Student: What stands out at this site on the transcription elongation factor GreA?

Tutor: A proline in a target loop, its ring surrounded by several side chains of the starting nanobody. The structures are computed, and each mutation's effect is inferred from a prediction rather than measured.

Student: Here are the sequences, numbered consecutively without an antibody scheme.

Target: METPTYLTKEGFEKLKNKLNKLIHEERPQIAQMIAEAREKGDITENAEYDAAKDAQSKLENEISQLQLLLANVKIIEEDEIDKSQVRILTVVTIKNLSNNQIISYKLVPDKEADLKQKHLGINSPVAQALLGKKIDDIVEINVPAGIIKYKILKIE

Starting nanobody: QVQLVESGGGLVQAGGSLRLSCAASGRTDGIDYMGWFRQAPGKERESVAAIRLSDGNTHYADSVKGRFTISRDNSKNTVYLQMNSLKPEDTAVYYCAAALAEWFSGLNVYQYWGQGTQVTVSS

Predicted structure:
């Protein structure tokens, strides 16, 4: 674990809140499930107990992975971003030249990617094709139906 | 990380057939589409065929419809391109590609690429 995980301040706080919820809410809930399964009989042949132990194992793994991630974080600040080129934390508006559809995405650290919020992870193939490009540049994106050309309309 | 290895290329006379294979290895559990692209010397890369691993849905370039068939192994780790009625204009390096289930504007975007296999069709 030599390479830090890059996050915005908001992304870091979100993951810290998730970790707190796992430790202080979900962990006790699973402990309760195990206790309730034990009350129903012999634990060696108890499917409810086996399911609860499996859930416990998955929860503890998730907690461990999140603790490791958060122990090695570097915060990215949105101080002064040169918007003459596509960069991380810029919002890029692009036009699909095949159908004239226009869409906008914000380029974010991979751990903060969220397609519902139009947040595109920086290491995705589309973000990589866009990085360093300027308004009016054309990029090519390979998809199952062929090759799509996008024109950059705006960087904000 | 996903690795893609193509095989089955070679030299064939016009009208002949070849079958290309692409084996995927590594972290393959997120792959949604696999497909084939080709590039002849001095020309732009072009799409040839694609198949969705979950339901078998396919796409073909107009230039190969009726001659090429893409298929998948039941394991979903290997795809094939059956190339029939080959023409000299089919001569190219053929690349396998894989796209994850991540969606951009409702589209899968190819993220992993093989190193390519040469197909040469002589007249």
């Amino acid at each position: 674990m030599e390479t830090p995980t890059y996050l915005t301040k908001e992304g870091f706080e979100k993951l810290k809140n998730k970790l707190n919820k796992l430790i202080h809410e979900e962990r006790p809930q699973i402990a309760q499930m195990i206790a309730e399964a034990r009350e129903k009989g012999d634990i060696t042949e108890n499917a409810e107990y086996d399911a609860a132990k499996d859930a416990q194992s998955k929860l503890e793994n998730e907690i461990s992975q999140l603790q490791l991630l958060l122990a090695n974080v570097k915060i990215i600040e949105e101080d002064e971003i040169d918007k003459s080129q596509v960069r991380i934390l810029t919002v890029v508006t692009i036009k699909n030249l095949s159908n004239n559809q226009i869409i906008s995405y914000k380029l974010v650290p991979d751990k903060e990617a969220d397609l519902k919020q139009k947040h595109l992870g920086i290491n995705s193939p589309v973000a990589q094709a866009l990085l360093g490009k300027k308004i009016d540049d054309i990029v090519e994106i390979n998809v199952p139906a062929g090759i799509i050309k996008y024109k950059i309309l705006k960087i904000e | 990380q996903v690795q893609l290895v193509e095989s089955g290329g070679g030299l064939v006379q016009a009208g002949g057939s070849l079958r290309l294979s692409c084996a995927a290895s590594g972290r393959t559990d997120g792959i949604d589409y696999m497909g084939w692209f080709r590039q002849a010397p001095g020309k732009e890369r072009e799409s040839v065929a694609a198949i969705r691993l979950s339901d078998g849905n396919t796409h073909y370039a107009d230039s190969v419809k009726g001659r090429f068939t893409i298929s998948r192994d039941n394991s979903k780790n290997t795809v094939y391109l059956q190339m029939n009625s080959l023409k000299p204009e089919d001569t190219a390096v053929y690349y396998c590609a894989a796209a994850l289930a991540e969606w951009f504007s409702g589209l899968n975007v190819y993220q992993y690429w093989g190193q390519g296999t040469q197909v040469t069709v002589s007249s």

How do they meet?

Tutor: That proline is the target's Pro144, touched by the binder's Tyr33, Ala50, Asn108 and Tyr110. Nearby, the binder's CDR3 loop rests Phe104 and Val109 on a largely hydrophobic patch.

Student: What does Phe104→Ile do in the first round?

Tutor: Predicted binding is much weaker. The ring lies against the target's Ile94, Ile103, Tyr105, Leu120, Val126 and Tyr150, and the variant cannot be placed reliably. A smaller, branched side chain probably cannot span that patch.

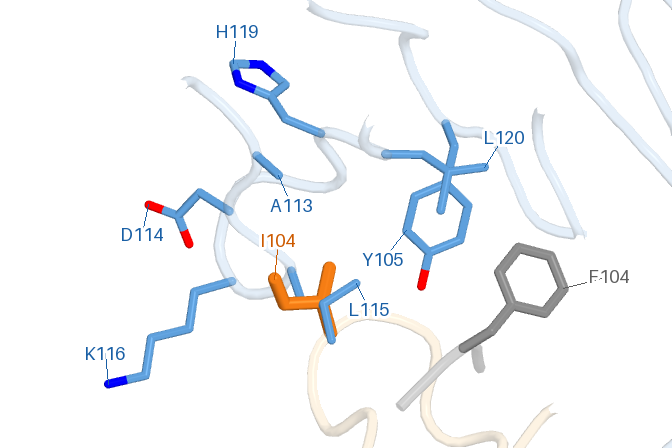
Phe104→Ile overlaid on the earlier pose near target Tyr105 and Leu120, with the old side chain gray, the new orange and target residues blue. Here and below, any dashes link polar atoms that lie close in one sampled model; some don't hold up in repeat predictions, and the text doesn't count them.

Student: And Tyr33→Met + Trp103→Val + Asn108→Trp?

Tutor: This is computed to be highly unfavorable. Binder positions 33 and 108 originally touch target Pro144, while Trp103 grazes target Leu115. Tryptophan might crowd the proline, but the new pose is uncertain and blame cannot be assigned.

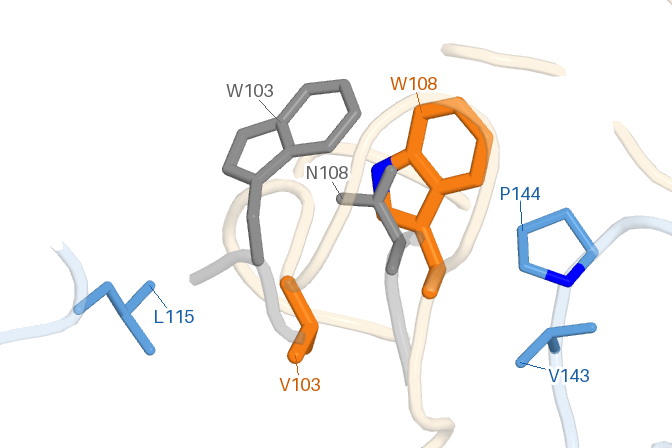
Trp103→Val and Asn108→Trp overlaid on the earlier pose by target Leu115 and Pro144.

Student: What about Tyr33→Ile + Ala50→Phe + Tyr110→Ile?

Tutor: The set is predicted to be harmless, with no real gain. All three still touch target Pro144, and Ile110 keeps the backbone hydrogen bond to target Asn142. Hydrophobic replacements can apparently enclose the proline too. The starting sequence remains the working design.

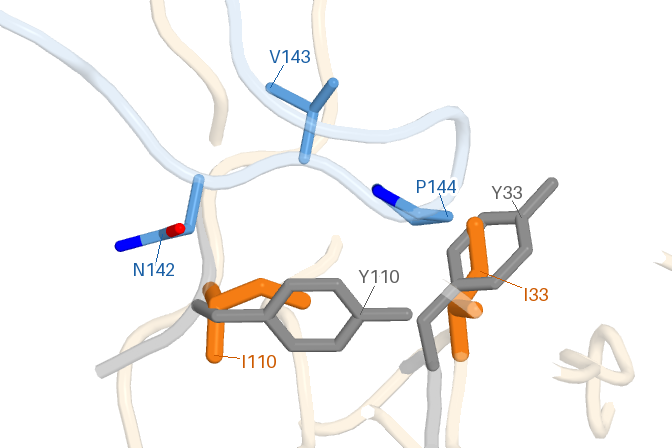
Tyr110→Ile and Tyr33→Ile beside target Asn142, Val143 and Pro144.

Student: Tyr33→Lys + Ser105→Arg + Tyr110→Phe?

Tutor: Predicted affinity is far lower, and the pose is doubtful. Lysine brings charge beside the target's nonpolar Pro144, and arginine replaces a small residue whose backbone bonds to the target's Tyr105. Any of the three mutations could be responsible.

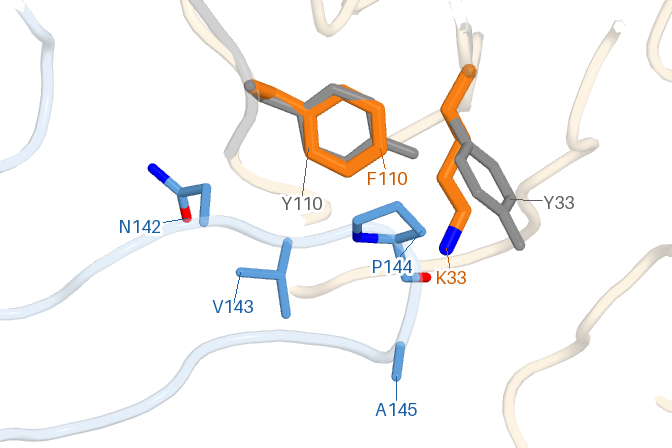
Tyr110→Phe and Tyr33→Lys overlaid on the earlier pose along target Asn142 to Ala145.

Student: How does Tyr110→Leu fare alone?

Tutor: The calculation strongly disfavors it. Tyrosine lies along target Asn142, Val143 and Pro144, whereas leucine yields no dependable pose. Since isoleucine is tolerated with other mutations, shape or surroundings may matter more than hydrophobicity.

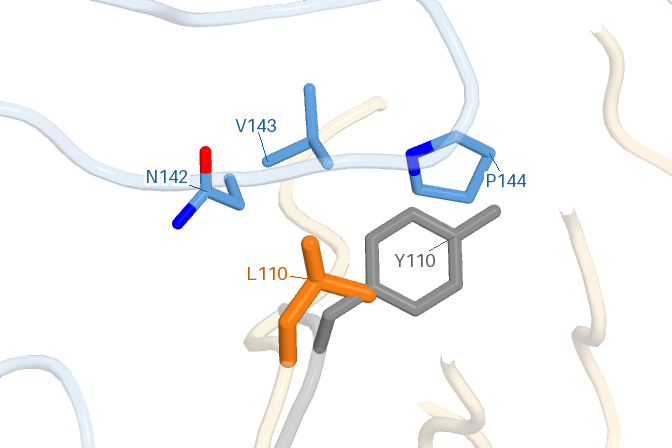
Tyr110→Leu overlaid on the earlier pose by target Asn142 and Pro144.

Student: Next is His59→Tyr + Ser105→Asp.

Tutor: Predicted binding is stronger, and this becomes the working design. His59 only brushes target Pro144, while Tyr59 settles against target Ala145. Asp105 trades the serine's backbone bond for hydrogen bonds to target Asn96 and Tyr150, and touches target Ile103. A carboxylate suits those hydrogen bond donors, though either mutation could supply the gain.

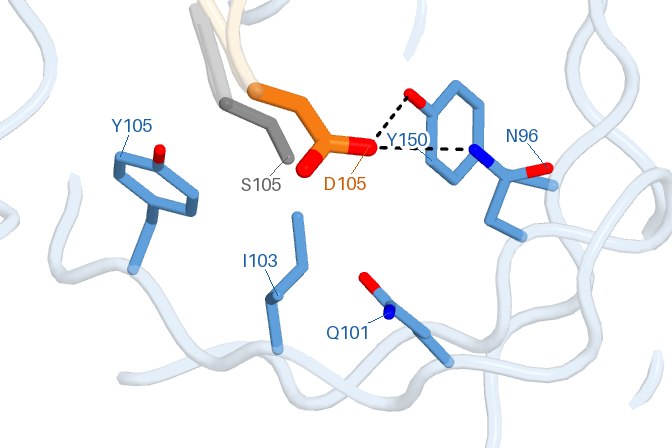
Ser105→Asp near target Asn96, Ile103 and Tyr150.

Student: What happens with Tyr110→Phe by itself?

Tutor: It is predicted to be very harmful, leaving the binder's placement unclear. Only a hydroxyl is removed, and the tyrosine's hydrogen bond to target Asn142 uses its backbone, so the contacts don't explain this.

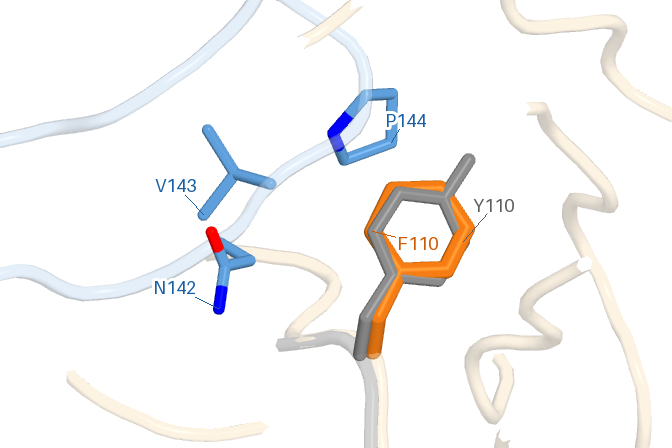
Tyr110→Phe beside target Asn142, Val143 and Pro144.

Student: And Tyr59→His + Phe104→Leu + Tyr110→Phe?

Tutor: Predicted affinity drops sharply, with no trustworthy pose. The mutations alter the contact with target Ala145 and remove the ring from the patch around target Val126. But Tyr110→Phe is already costly alone, so leucine's effect is unclear.

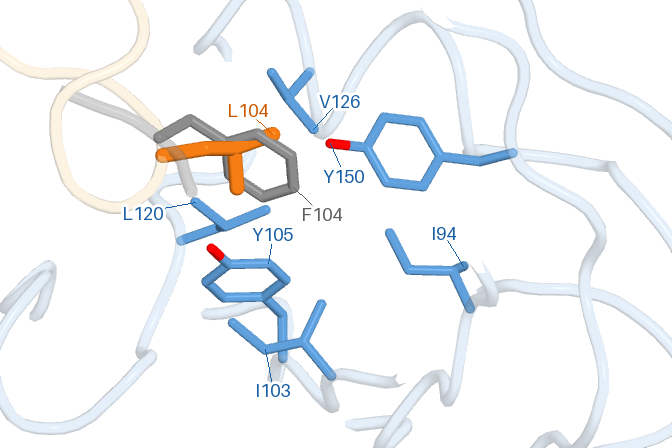
Phe104→Leu among target Tyr105, Leu120, Val126 and Tyr150.

Student: Ala50→Met + Gln111→Tyr?

Tutor: The pair is heavily disfavored by the calculation. Ala50 sits against target Pro144 and Gln111 against target Pro125, and the new arrangement is unresolved. Bulk at binder position 50 is a doubtful explanation, given that phenylalanine fits there in another combination.

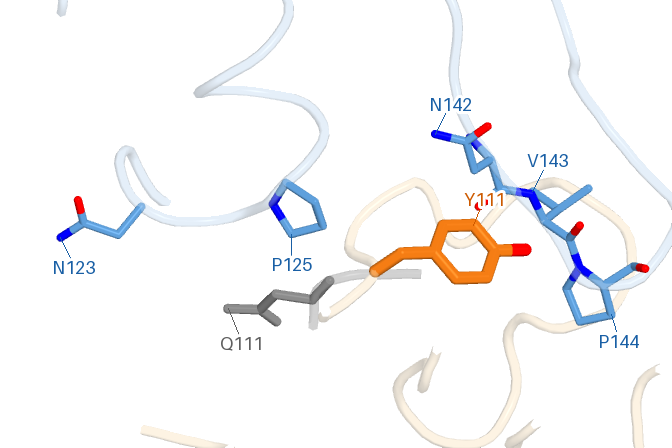
Gln111→Tyr overlaid on the earlier pose near target Asn123 and Pro125.

Student: What of Phe104→Ile + Asp105→Gln + Asn108→Phe?

Tutor: Predicted binding is far weaker, without a credible pose. This repeats the damaging isoleucine, removes the carboxylate bonded to target Asn96 and Tyr150, and adds bulk beside target Pro144. The isoleucine may be enough to account for it.

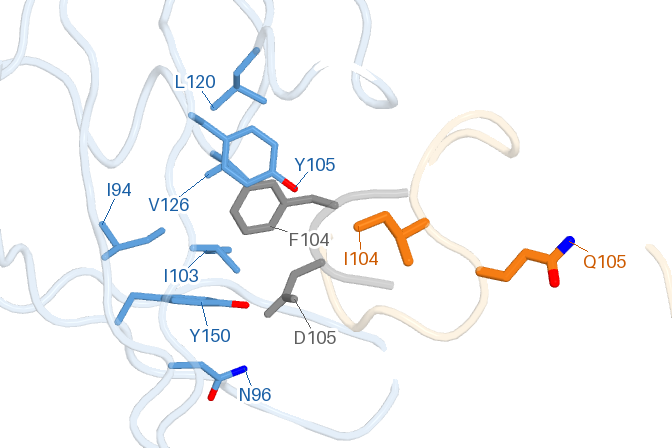
Phe104→Ile and Asp105→Gln overlaid on the earlier pose by target Asn96, Tyr105 and Tyr150.

Student: Then Trp103→Glu + Phe104→Met?

Tutor: That is computed to be unfavorable. Glu103 touches target Pro125 instead of skimming Leu115. Met104 keeps target Tyr105, Val126 and Tyr150 but loses Ile103 and Leu120. The binder's Asp105 swaps its hydrogen bonds for a salt bridge to target Lys118, which seemingly doesn't compensate.

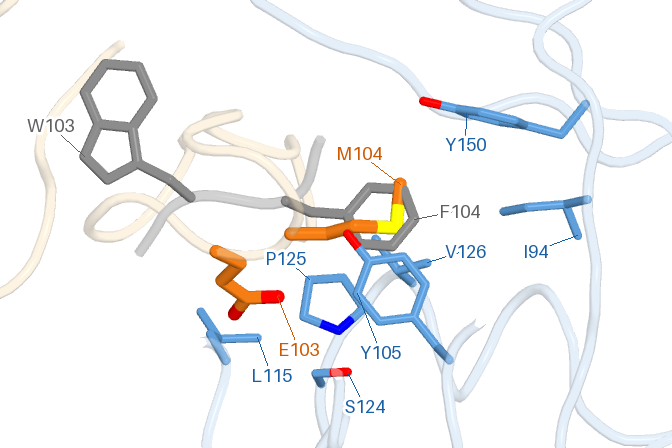
Phe104→Met and Trp103→Glu near target Tyr105, Pro125 and Val126.

Student: How about Asn57→Ser + Tyr59→His + Tyr110→Phe?

Tutor: Predicted affinity is lower. Binder position 57 has no lasting contact either way, His59 touches target Pro144 as well as Ala145, and Phe110 keeps the tyrosine's contacts. The binder's Ser47 loses a hydrogen bond to the Pro144 backbone, which may contribute.

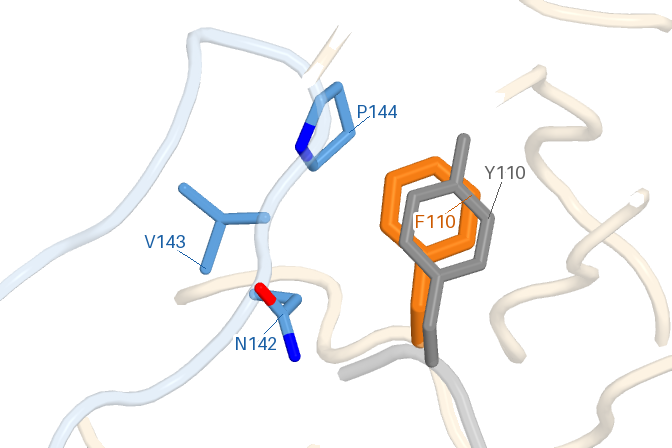
Tyr110→Phe against target Asn142, Val143 and Pro144.

Student: And Tyr59→His + Asn108→Pro + Tyr110→Phe?

Tutor: The calculation disfavors this by a wide margin. His59 shifts from target Ala145 to Pro144, while Pro108 and Phe110 retain their predecessors' contacts. Proline could strain CDR3, but the contacts barely account for so large a loss.

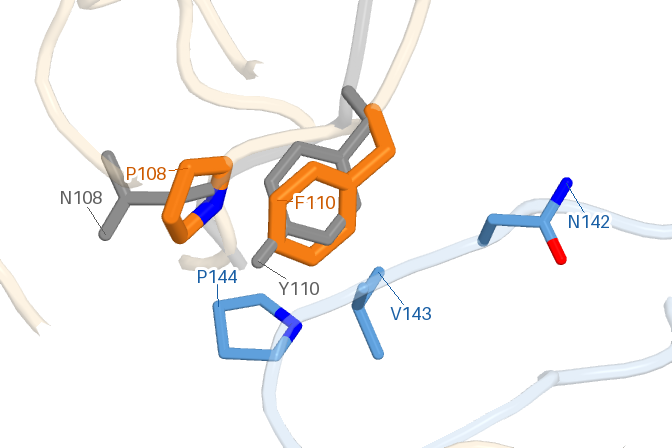
Tyr110→Phe and Asn108→Pro by target Val143 and Pro144.

Student: Phe104→Val + Val109→Leu + Tyr110→Ile?

Tutor: These are predicted to be severely harmful, and no convincing pose emerges. Val109 originally nestles among target Pro125, Val126 and Ile141. Changing it while removing both aromatic rings may spoil the fit across the hydrophobic surface.

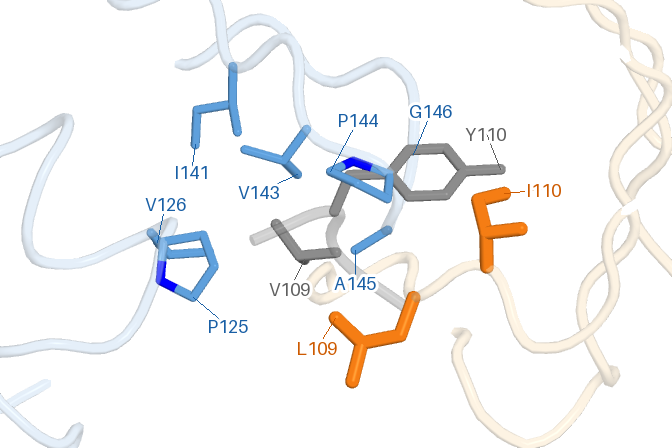
Val109→Leu and Tyr110→Ile near target Pro125, Ile141 and Pro144.

Student: What does Leu107→Tyr do?

Tutor: Predicted affinity is higher, so it joins the working design. Leucine touches only target Val143. Tyrosine keeps that contact, reaches target Ile148 and hydrogen bonds to target Asn96, so a polar-tipped ring seems to suit this mixed surface. The binder's Arg45 also gains a salt bridge to target Glu140 and a hydrogen bond to Asn142.

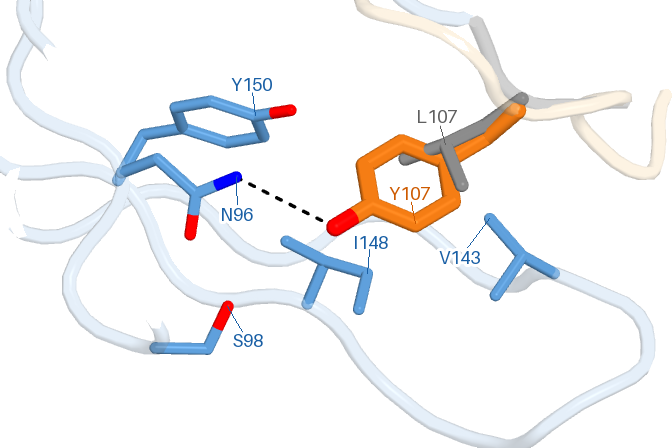
Leu107→Tyr among target Asn96, Val143 and Ile148.

Student: And Tyr110→Phe on this background?

Tutor: Predicted binding is weaker. The ring's contacts and the backbone bond to target Asn142 persist, but the binder's Arg45 loses both new interactions, and its Phe37 leaves target Gly146. The cost may be indirect.

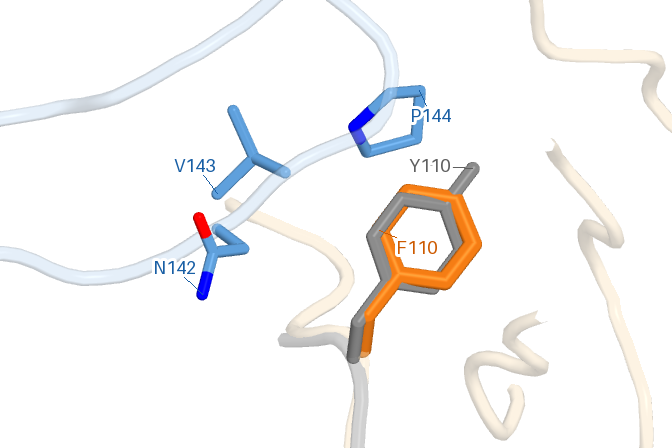
Tyr110→Phe alongside target Asn142 to Pro144.

Student: What about Phe104→Tyr + Tyr110→Phe + Gln111→Arg?

Tutor: The combination is computed to be favorable and becomes the working design. Tyr104 keeps target Leu120 and Val126 but leaves the Tyr105 side of the patch for Leu115, Ser124 and Pro125. Arg111 still touches target Pro125 and adds a hydrogen bond to the target's Asn123 backbone, a natural partner for arginine. Phe110 keeps the tyrosine's contacts, while the binder's Arg45 again loses its own. Since Tyr110→Phe is unfavorable alone, the other mutations probably outweigh or accommodate it.

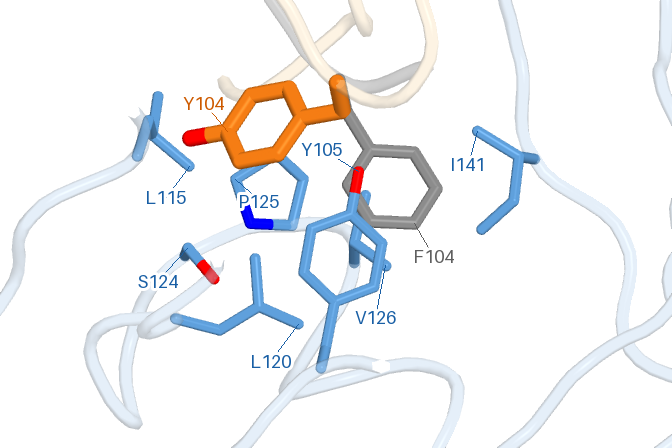
Phe104→Tyr near target Leu115, Leu120, Pro125 and Val126.

Student: Which design is best overall?

Tutor: That last one, carrying His59→Tyr + Phe104→Tyr + Ser105→Asp + Leu107→Tyr + Tyr110→Phe + Gln111→Arg. Its predicted binding is much stronger than the start's, and its modelled interface is confident.

Final nanobody: QVQLVESGGGLVQAGGSLRLSCAASGRTDGIDYMGWFRQAPGKERESVAAIRLSDGNTYYADSVKGRFTISRDNSKNTVYLQMNSLKPEDTAVYYCAAALAEWYDGYNVFRYWGQGTQVTVSS

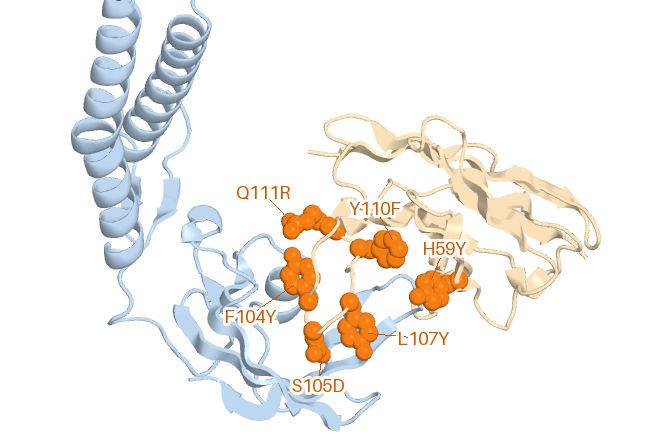
The whole final complex, with the target pale blue, the binder pale orange and side chains that differ from the start as orange spheres.

Student: So what does this target want from a binder?

Tutor: The predictions favor an aromatic ring at binder position 104, with Val109 beside it, covering the target patch around Leu120, Pro125 and Val126. They favor enclosing target Pro144 with mostly nonpolar surfaces and pairing binder position 110 with the backbone of target Asn142.

At the edges, they favor side chains that both make close contact and hydrogen bond. The binder's Tyr107, toward target Asn96, is the clearest case. Its Asp105, toward target Tyr150, and Arg111, toward target Asn123, are supported only in combinations, as is Tyr59 against target Ala145.

They argue against aliphatic residues at binder position 104, and against changing Tyr110 to leucine or phenylalanine on its own.